A lone glutamate juts from a helix of this target, a MaoC-like domain-containing protein from an unclassified Sporosarcina. Leucines flank it and the open edge of a β-sheet runs close by, so a minibinder settling here meets a negative charge, a greasy patch and exposed backbone all at once.

The target sequence: MIAFASRYDPQDIHMNEQKEKNGPFKGIIASGLLTLGIATKLGIELRSMTENFICGVGCDDVRFLQPVYPSDMLTAHIEVVECTPHSQKNDRGFVSFSYKVKNQRGKVVLTFRLTGLHERDQSLLHA

The starting design, 92 residues long: SNKKPRLIFTVQEPLVPTEDYTMMKSLTIELDGDIWEAILDYSNKEKTALLRIFDKNGEIIKEEEFEDVTKDQTYDIFYEGTKFLLEVIENQ

Predicted starting complex, target first:
Amino acid sequence: MIAFASRYDPQDIHMNEQKEKNGPFKGIIASGLLTLGIATKLGIELRSMTENFICGVGCDDVRFLQPVYPSDMLTAHIEVVECTPHSQKNDRGFVSFSYKVKNQRGKVVLTFRLTGLHERDQSLLHA
Amino acid sequence: SNKKPRLIFTVQEPLVPTEDYTMMKSLTIELDGDIWEAILDYSNKEKTALLRIFDKNGEIIKEEEFEDVTKDQTYDIFYEGTKFLLEVIENQ
């Protein structure tokens, strides 16, 4: 948490434990960029989402909705919400994923939409 | 109905993993109000995993425990001819 913030989001709210002990959040909170990175990593750890992955195309509508603390357990709910064929190449298409990340208390801490370019699985066409 | 199924993946991990962390992964497929679900629970302390597959009525149609689980353990799940993978990934 602090190591990431020192490199990429160096703010006291993310780094200065002593100061923030009496701060508005009663301690440091994670950088929203770190939480986004962790949520993306959680999606990558689902091999079904990466097996046909070519590249990332976009990350849209990012909202940081609640503070995230070091002891939090995060649950990512990832829904496939759109599949669009590539306009020129029949062997690939775009897949959009809706991410909703909750803490251990069921509060939504982060939402975003992630779009990637994926191969269309040729082995399933006969099915 | 000819509607496409909704595909919902769930992954639960601690923000800061410890030696005794747990992880859960699931795949939910919803079609015309019917819900099929596969859940993989992992314990890093025990090096064990539990795979459960539920049919549309909420009944367990598969339950399997794995011991001595490593990072390279994968579990193939088939739904209507489509292969899905649930994988235990060990992080340092």
């Amino acid at each position: 948490m602090i190591a990431f913030a020192s490199r990429y989001d160096p703010q006291d709210i993310h780094m200065n434990e002593q100061k923030e002990k009496n701060g508005p959040f009663k301690g440091i909170i994670a950088s929203g960029l770190l939480t986004l990175g962790i949520a993306t990593k959680l999606g990558i750890e689902l091999r079904s989402m990466t097996e046909n992955f070519i590249c990332g195309v976009g990350c849209d509508d990012v909202r940081f909705l609640q503070p995230v603390y070091p002891s939090d357990m995060l649950t990512a709910h990832i829904e496939v919400v759109e599949c669009t064929p590539h306009s020129q190449k029949n062997d690939r298409g775009f897949v959009s994923f809706s991410y909703k990340v909750k803490n251990q208390r069921g509060k939504v801490v982060l939402t975003f939409r992630l779009t990637g370019l994926h191969e269309r699985d040729q082995s399933l066409l006969h099915a | 109905s000819n509607k496409k199924p909704r595909l919902i993946f769930t992954v639960q991990e601690p923000l800061v993993p410890t030696e005794d962390y747990t992880m859960m992964k699931s795949l939910t497929i919803e079609l015309d109000g019917d819900i099929w679900e596969a859940i993989l629970d992992y314990s890093n302390k025990e090096k064990t995993a539990l795979l459960r597959i539920f049919d549309k009525n909420g009944e367990i149609i598969k339950e399997e425990e794995f011991e001595d689980v490593t990072k390279d353990q994968t579990y193939d799940i088939f739904y209507e001819g489509t292969k899905f993978l649930l994988e235990v990934i060990e992080n340092q």

Every structure and outcome here is computed, and none has been checked at the bench.

The glutamate is the target's E45, and the leucines are L42 and L46. The binder's first strand lies along the target's sheet edge, where binder residues L7, F9, V11, E13 and L15 (the last in the loop beyond the strand) form backbone hydrogen bonds with target residues V80, I78, A76, L74 and D72, respectively. The binder's second strand and its helix also reach the site. At each step a script makes a substitution in the working design, the best one so far, and the variant is compared with it.

The first step, F84L, brings no real predicted change. The phenylalanine, in the binder's helix, only grazes the target's S48, and the smaller leucine makes no lasting contact. The ring seems to contribute little to the interface, and the working design keeps F84.

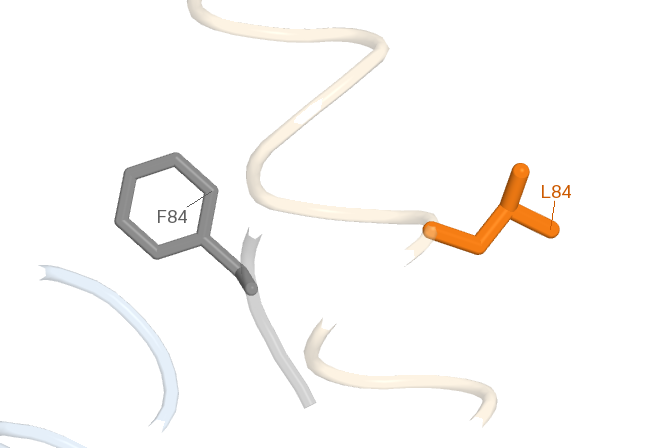
F84L, with the old binder overlaid on the new pose and no target residue near enough to draw; close-ups show the old side chain in gray, the new one in orange and target residues in blue. Throughout, dashed lines are the polar contacts of just the one model drawn; the text goes by what most predictions agree on, which may be fewer bonds.

Next door, K83N is a predicted loss. The lysine just brushes the target's E51, and with asparagine the binder can no longer be placed reliably. A long, positive side chain plausibly suits that acidic neighbor better than a short, neutral one, though so faint a contact is thin evidence.

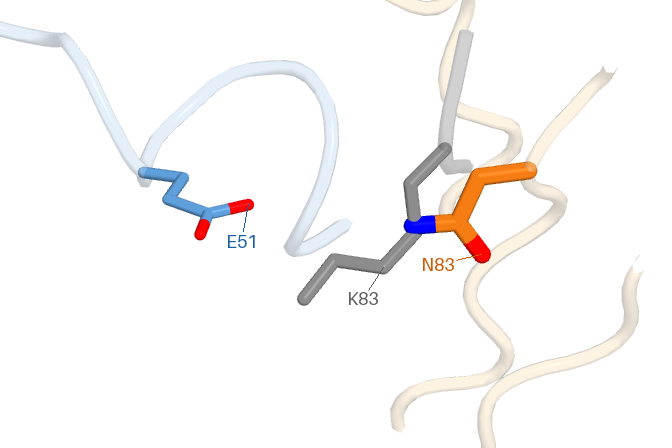
K83N overlaid on the earlier pose, beside the target's E51.

K25M, in the binder's second strand, also gives a predicted loss. The lysine hydrogen-bonds to the backbone of the target's E45 and rests against L46. Methionine has similar reach but cannot donate that bond, and the variant's pose is uncertain, so whether the missing bond is to blame remains open.

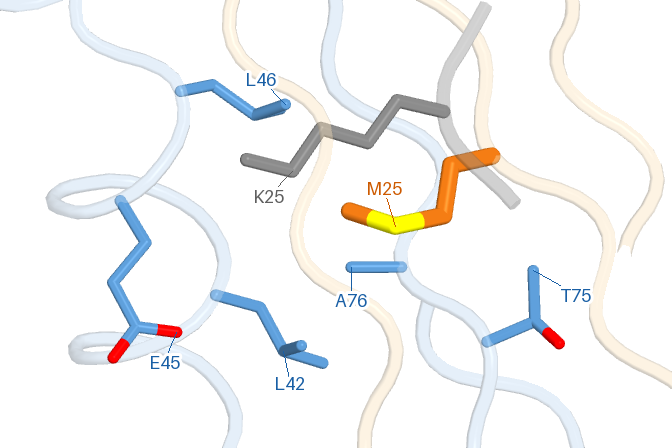
K25M near the target's L42, E45 and L46.

With L15S comes another predicted loss. The leucine nestles among the target's I38, V68 and P70, while its backbone pairs with D72. Serine yields no dependable pose, probably because it is too small and polar to fill that hydrophobic pocket.

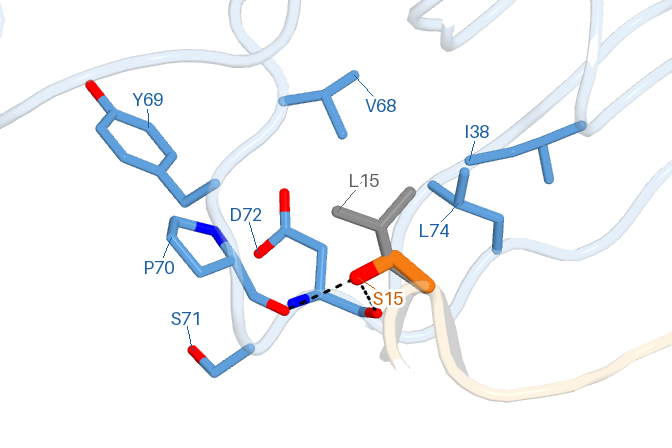
L15S among the target's I38, V68, P70 and D72.

P14R registers as a predicted loss. The proline, at the end of the binder's first strand, leans on the target's M73. Arginine swaps a compact ring for a flexible, charged chain, and the modelled complex becomes unreliable.

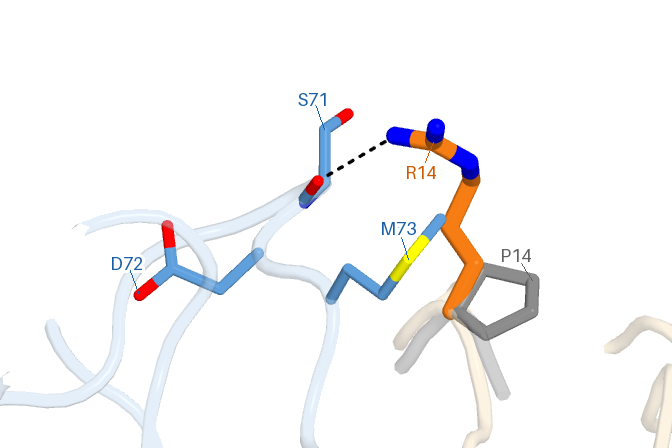
P14R beside the target's S71, D72 and M73.

P14V, at the same position, is likewise a predicted loss, with no clear placement. Valine is compact and nonpolar, so hydrophobic contact with the target's M73 seems not to be enough. Both replacements remove proline's restraint on the backbone, which may help shape the loop carrying the binder's L15.

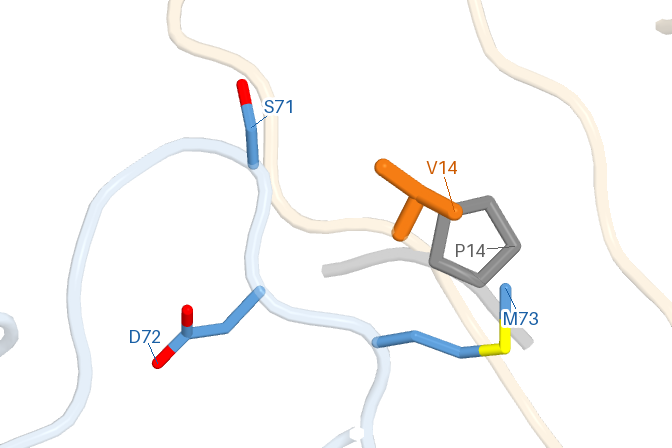
P14V with the target's S71, D72 and M73.

For E13V, the result is a predicted loss. The binder's glutamate lies against the target's L42 and pairs through its backbone with L74, but it also sits near the like charge of E45. Valine removes that charge and generally favors strands, yet the binder no longer docks convincingly. The contacts do not explain why.

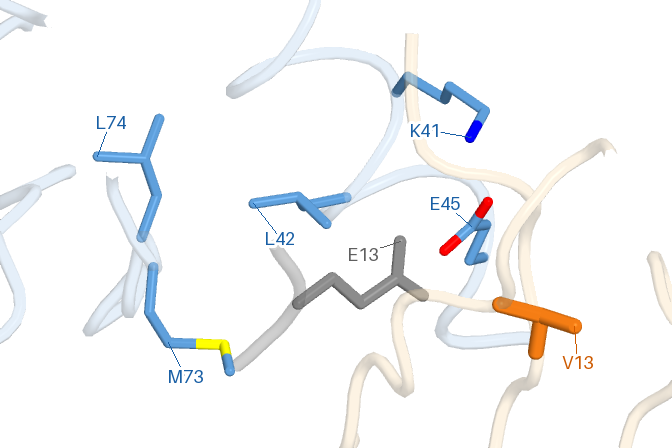
E13V overlaid on the earlier pose, near the target's K41, L42, E45 and L74.

Trimming the first strand with I8A produces a predicted loss. The isoleucine lies along the side chain of the target's E79, and the alanine variant has no trustworthy pose. Alanine offers less surface and is a poorer strand former, and either could matter here.

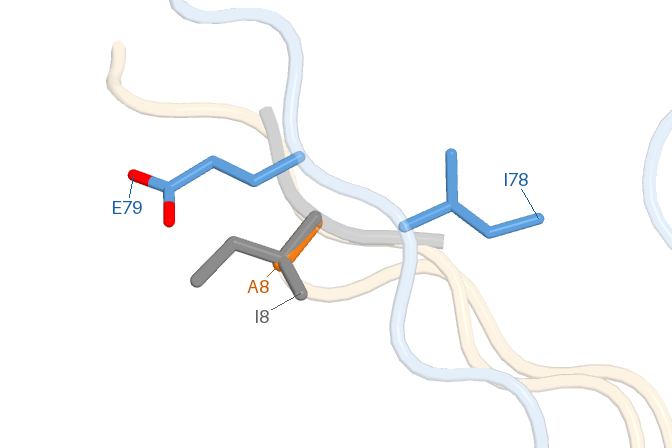
I8A opposite the target's I78 and E79.

L7I delivers a predicted gain. Like the leucine, the isoleucine touches the target's V80 and hydrogen-bonds to its backbone, and it now reaches the target's L124 too. Isoleucine branches at the β-carbon, which favors an extended backbone, so it may steady the strand as well as add hydrophobic contact. The working design takes on I7.

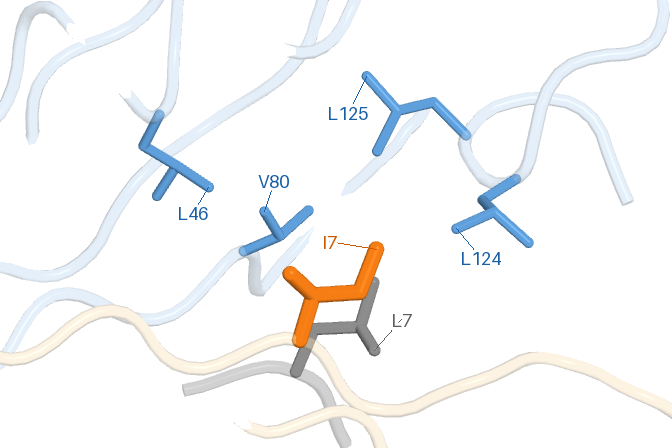
L7I among the target's L46, V80, L124 and L125.

E13D causes a large predicted loss. Aspartate keeps the charge but is one carbon shorter, and the pose that held the binder's glutamate against the target's L42 and L74 becomes doubtful. Charge alone is apparently not what this position supplies; glutamate's length may count too.

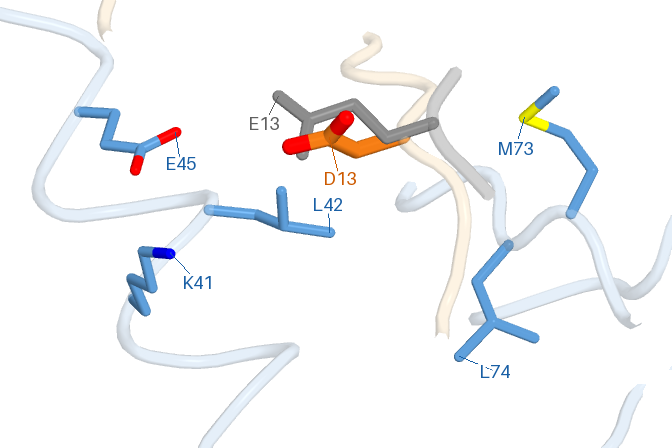
E13D near the target's K41, L42, E45 and L74.

A large predicted loss also follows L15F. Phenylalanine is hydrophobic like the leucine it replaces, but no credible pose remains, perhaps because its broad, rigid ring cannot fit among the target's I38, V68 and P70. Taken with the serine result, this suggests a pocket selective for size and shape.

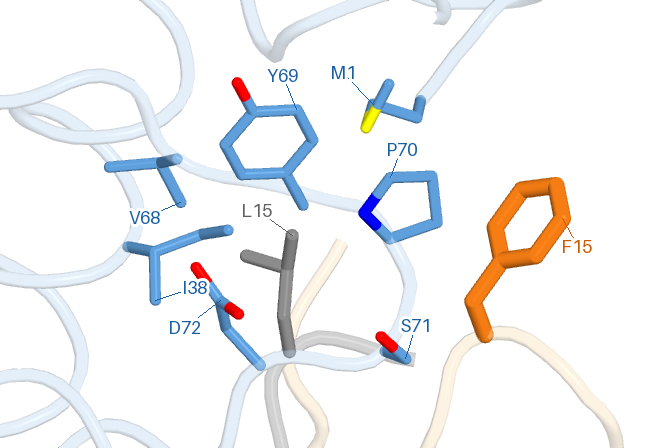
L15F overlaid on the earlier pose, by the target's I38, V68 and P70.

In the binder's helix, Y75Q earns a predicted gain. The tyrosine has no persistent contact with the target, whereas the glutamine settles against E45. A slim, neutral, polar side chain is a reasonable partner for an exposed glutamate.

Other contacts shift too: the binder's T10 regains a hydrogen bond to the target's H77, and the binder's F78 meets the target's M49. Meanwhile the target's K41 loses a hydrogen bond from the binder's N91 and acquires a like-charged neighbor in the binder's K71. The benefit may therefore lie partly in this wider adjustment. Q75 joins I7 in the working design.

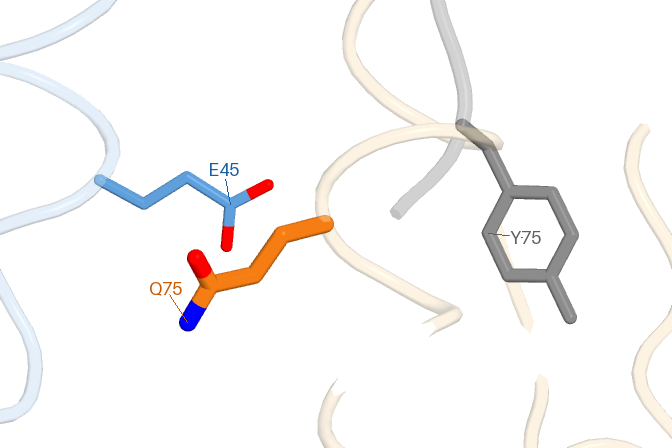
Y75Q beside the target's E45, with the old binder overlaid on the new pose.

Tried again with Q75 present, E13D is a predicted loss, though a milder one than before. This time the pose holds, and the aspartate keeps the contact with the target's L42 and the backbone bond to L74. However, it brings its charge close to the target's E45, which also loses a salt bridge it has by now formed with the binder's K25. The binder's F9 shifts from the target's I78 to S48, and the binder's V11 and K25 pick up the target's L46. Poorer electrostatics may contribute, but no single contact stands out as the cause.

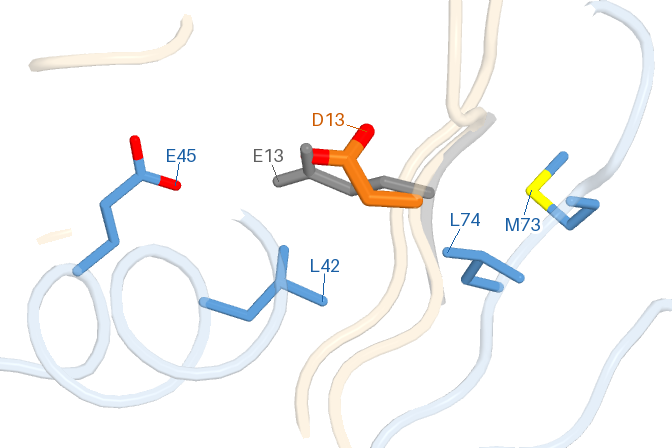
E13D with the target's L42, E45, M73 and L74.

R6F incurs a large predicted loss. The arginine, at the start of the binder's first strand, forms a salt bridge with the target's E79. Phenylalanine cannot pair with that charge, and the binder's position becomes uncertain. The bridge probably helps secure this end of the strand.

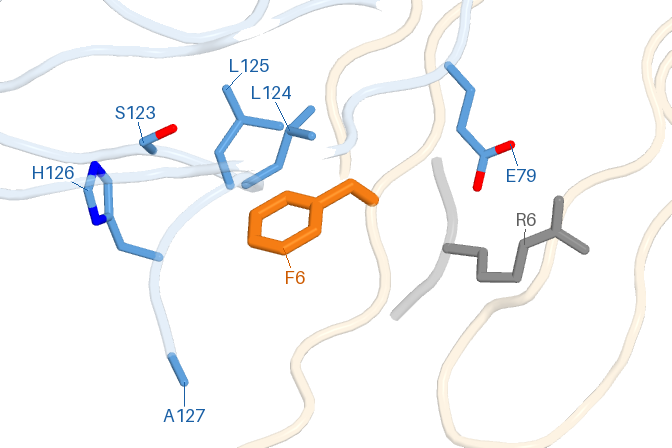
R6F overlaid on the earlier pose, near the target's E79, L124 and H126.

E13Y, too, ends in a large predicted loss. Tyrosine puts a bulky ring where the glutamate meets the target's L42, and no reliable complex emerges. With valine, aspartate and tyrosine all faring worse, the position appears to favor glutamate's particular mix of length, flexibility and charge.

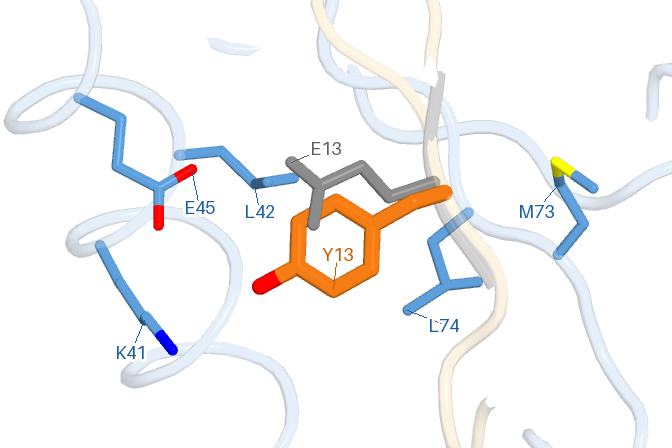
E13Y near the target's K41, L42, E45 and L74.

V11W comes out as a predicted loss. The tryptophan keeps the valine's contact with the target's L42 and its backbone bond to A76, and it extends to E45. But the binder's E13 comes away from the target's L42, Q75 from the target's E45, and L15 from the target's I38, touching L74 instead. The big ring seems to win its new contact by displacing its neighbors.

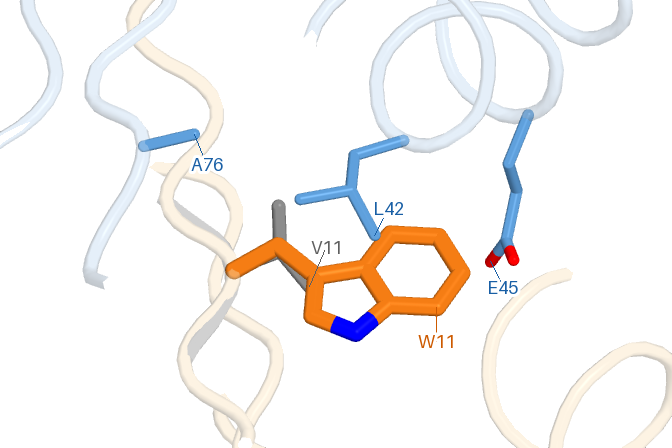
V11W against the target's L42, E45 and A76.

K25L yields a predicted gain. The lysine lies against the target's E45 and forms a salt bridge with it; the leucine gives that up and rests on L46. The binder's V11 also reaches the target's L46, suggesting that a small hydrophobic cluster outweighs an exposed ion pair. Elsewhere, the binder's F9 moves from the target's I78 to S48, the binder's F78 and T82 leave the target's M49, and the binder's E13 sits near the charge of E45 again.

Nonpolar character cannot be the whole story, since methionine here was a predicted loss. Leucine's branched shape may fit better, or the substitutions adopted since then may have changed what this position needs. L25 is carried into the working design.

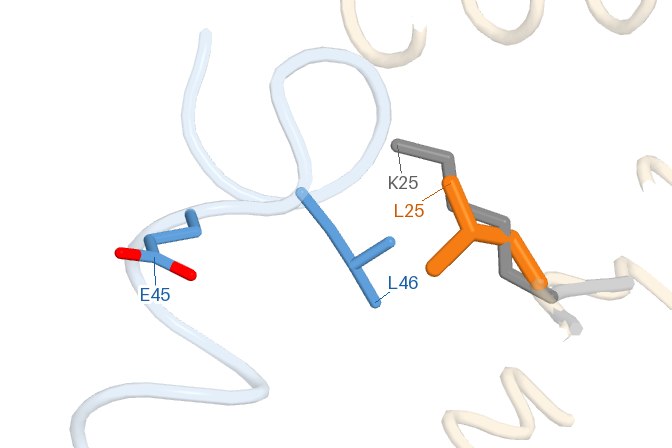
K25L beside the target's E45 and L46.

I7V leaves the prediction essentially level. Valine preserves the isoleucine's contact and backbone bond with the target's V80, and it touches L124, which the isoleucine no longer does in the working design. That contact evidently comes and goes, so the β-branching shared by both residues may better explain the earlier gain over leucine. I7 stays.

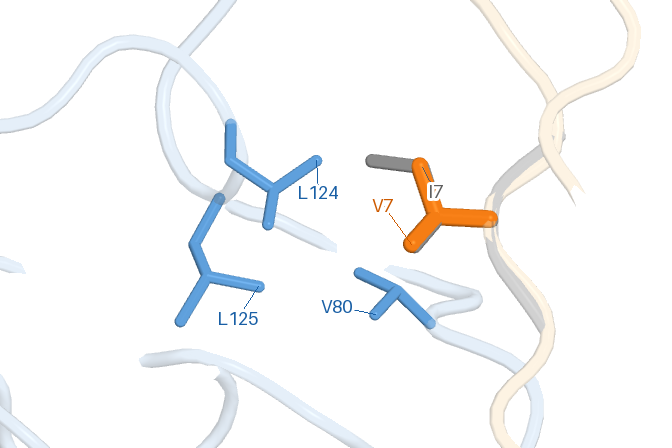
I7V near the target's V80, L124 and L125.

The best design overall is L7I/K25L/Y75Q, a large predicted gain over the start, with a confidently modelled interface.

Its sequence: SNKKPRIIFTVQEPLVPTEDYTMMLSLTIELDGDIWEAILDYSNKEKTALLRIFDKNGEIIKEEEFEDVTKDQTQDIFYEGTKFLLEVIENQ

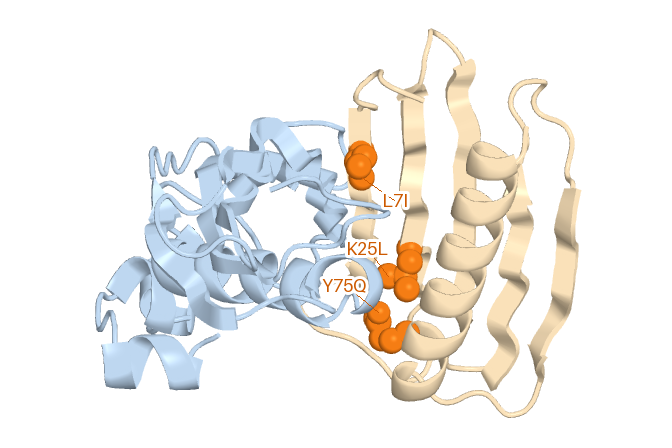
The whole final complex, with the target in pale blue, the binder in pale orange and the side chains that differ from the start as orange spheres.

For this target, the predictions favor a binder that extends the sheet along target residues 72 to 80 and has well-fitted side chains at both ends of the pairing. At one end, binder position 6 wants arginine to meet the target's E79, position 7 a β-branched isoleucine or valine against the target's V80, and position 8 more than an alanine. At the other, the binder does best with glutamate at 13, proline at 14, and leucine at 15 in the pocket formed by the target's I38, V68 and P70. In between, the binder's F9, V11 and L25 cover the hydrophobic patch around the target's L42 and L46, while the target's E45 is well served by a neutral glutamine at binder position 75.

The binder's helix completes the modelled interface, with salt bridges from its D76 to the target's R47 and from its K83 to the target's E51. Of that pair only K83 is probed, and lysine is preferred to asparagine. The predictions discourage aromatic rings at binder positions 6, 11, 13 and 15, shorter side chains at 8, 13 and 15, and replacing the proline. They also caution against judging a charge in isolation: the best design gives up a salt bridge to the target's E45 and keeps a glutamate right beside it.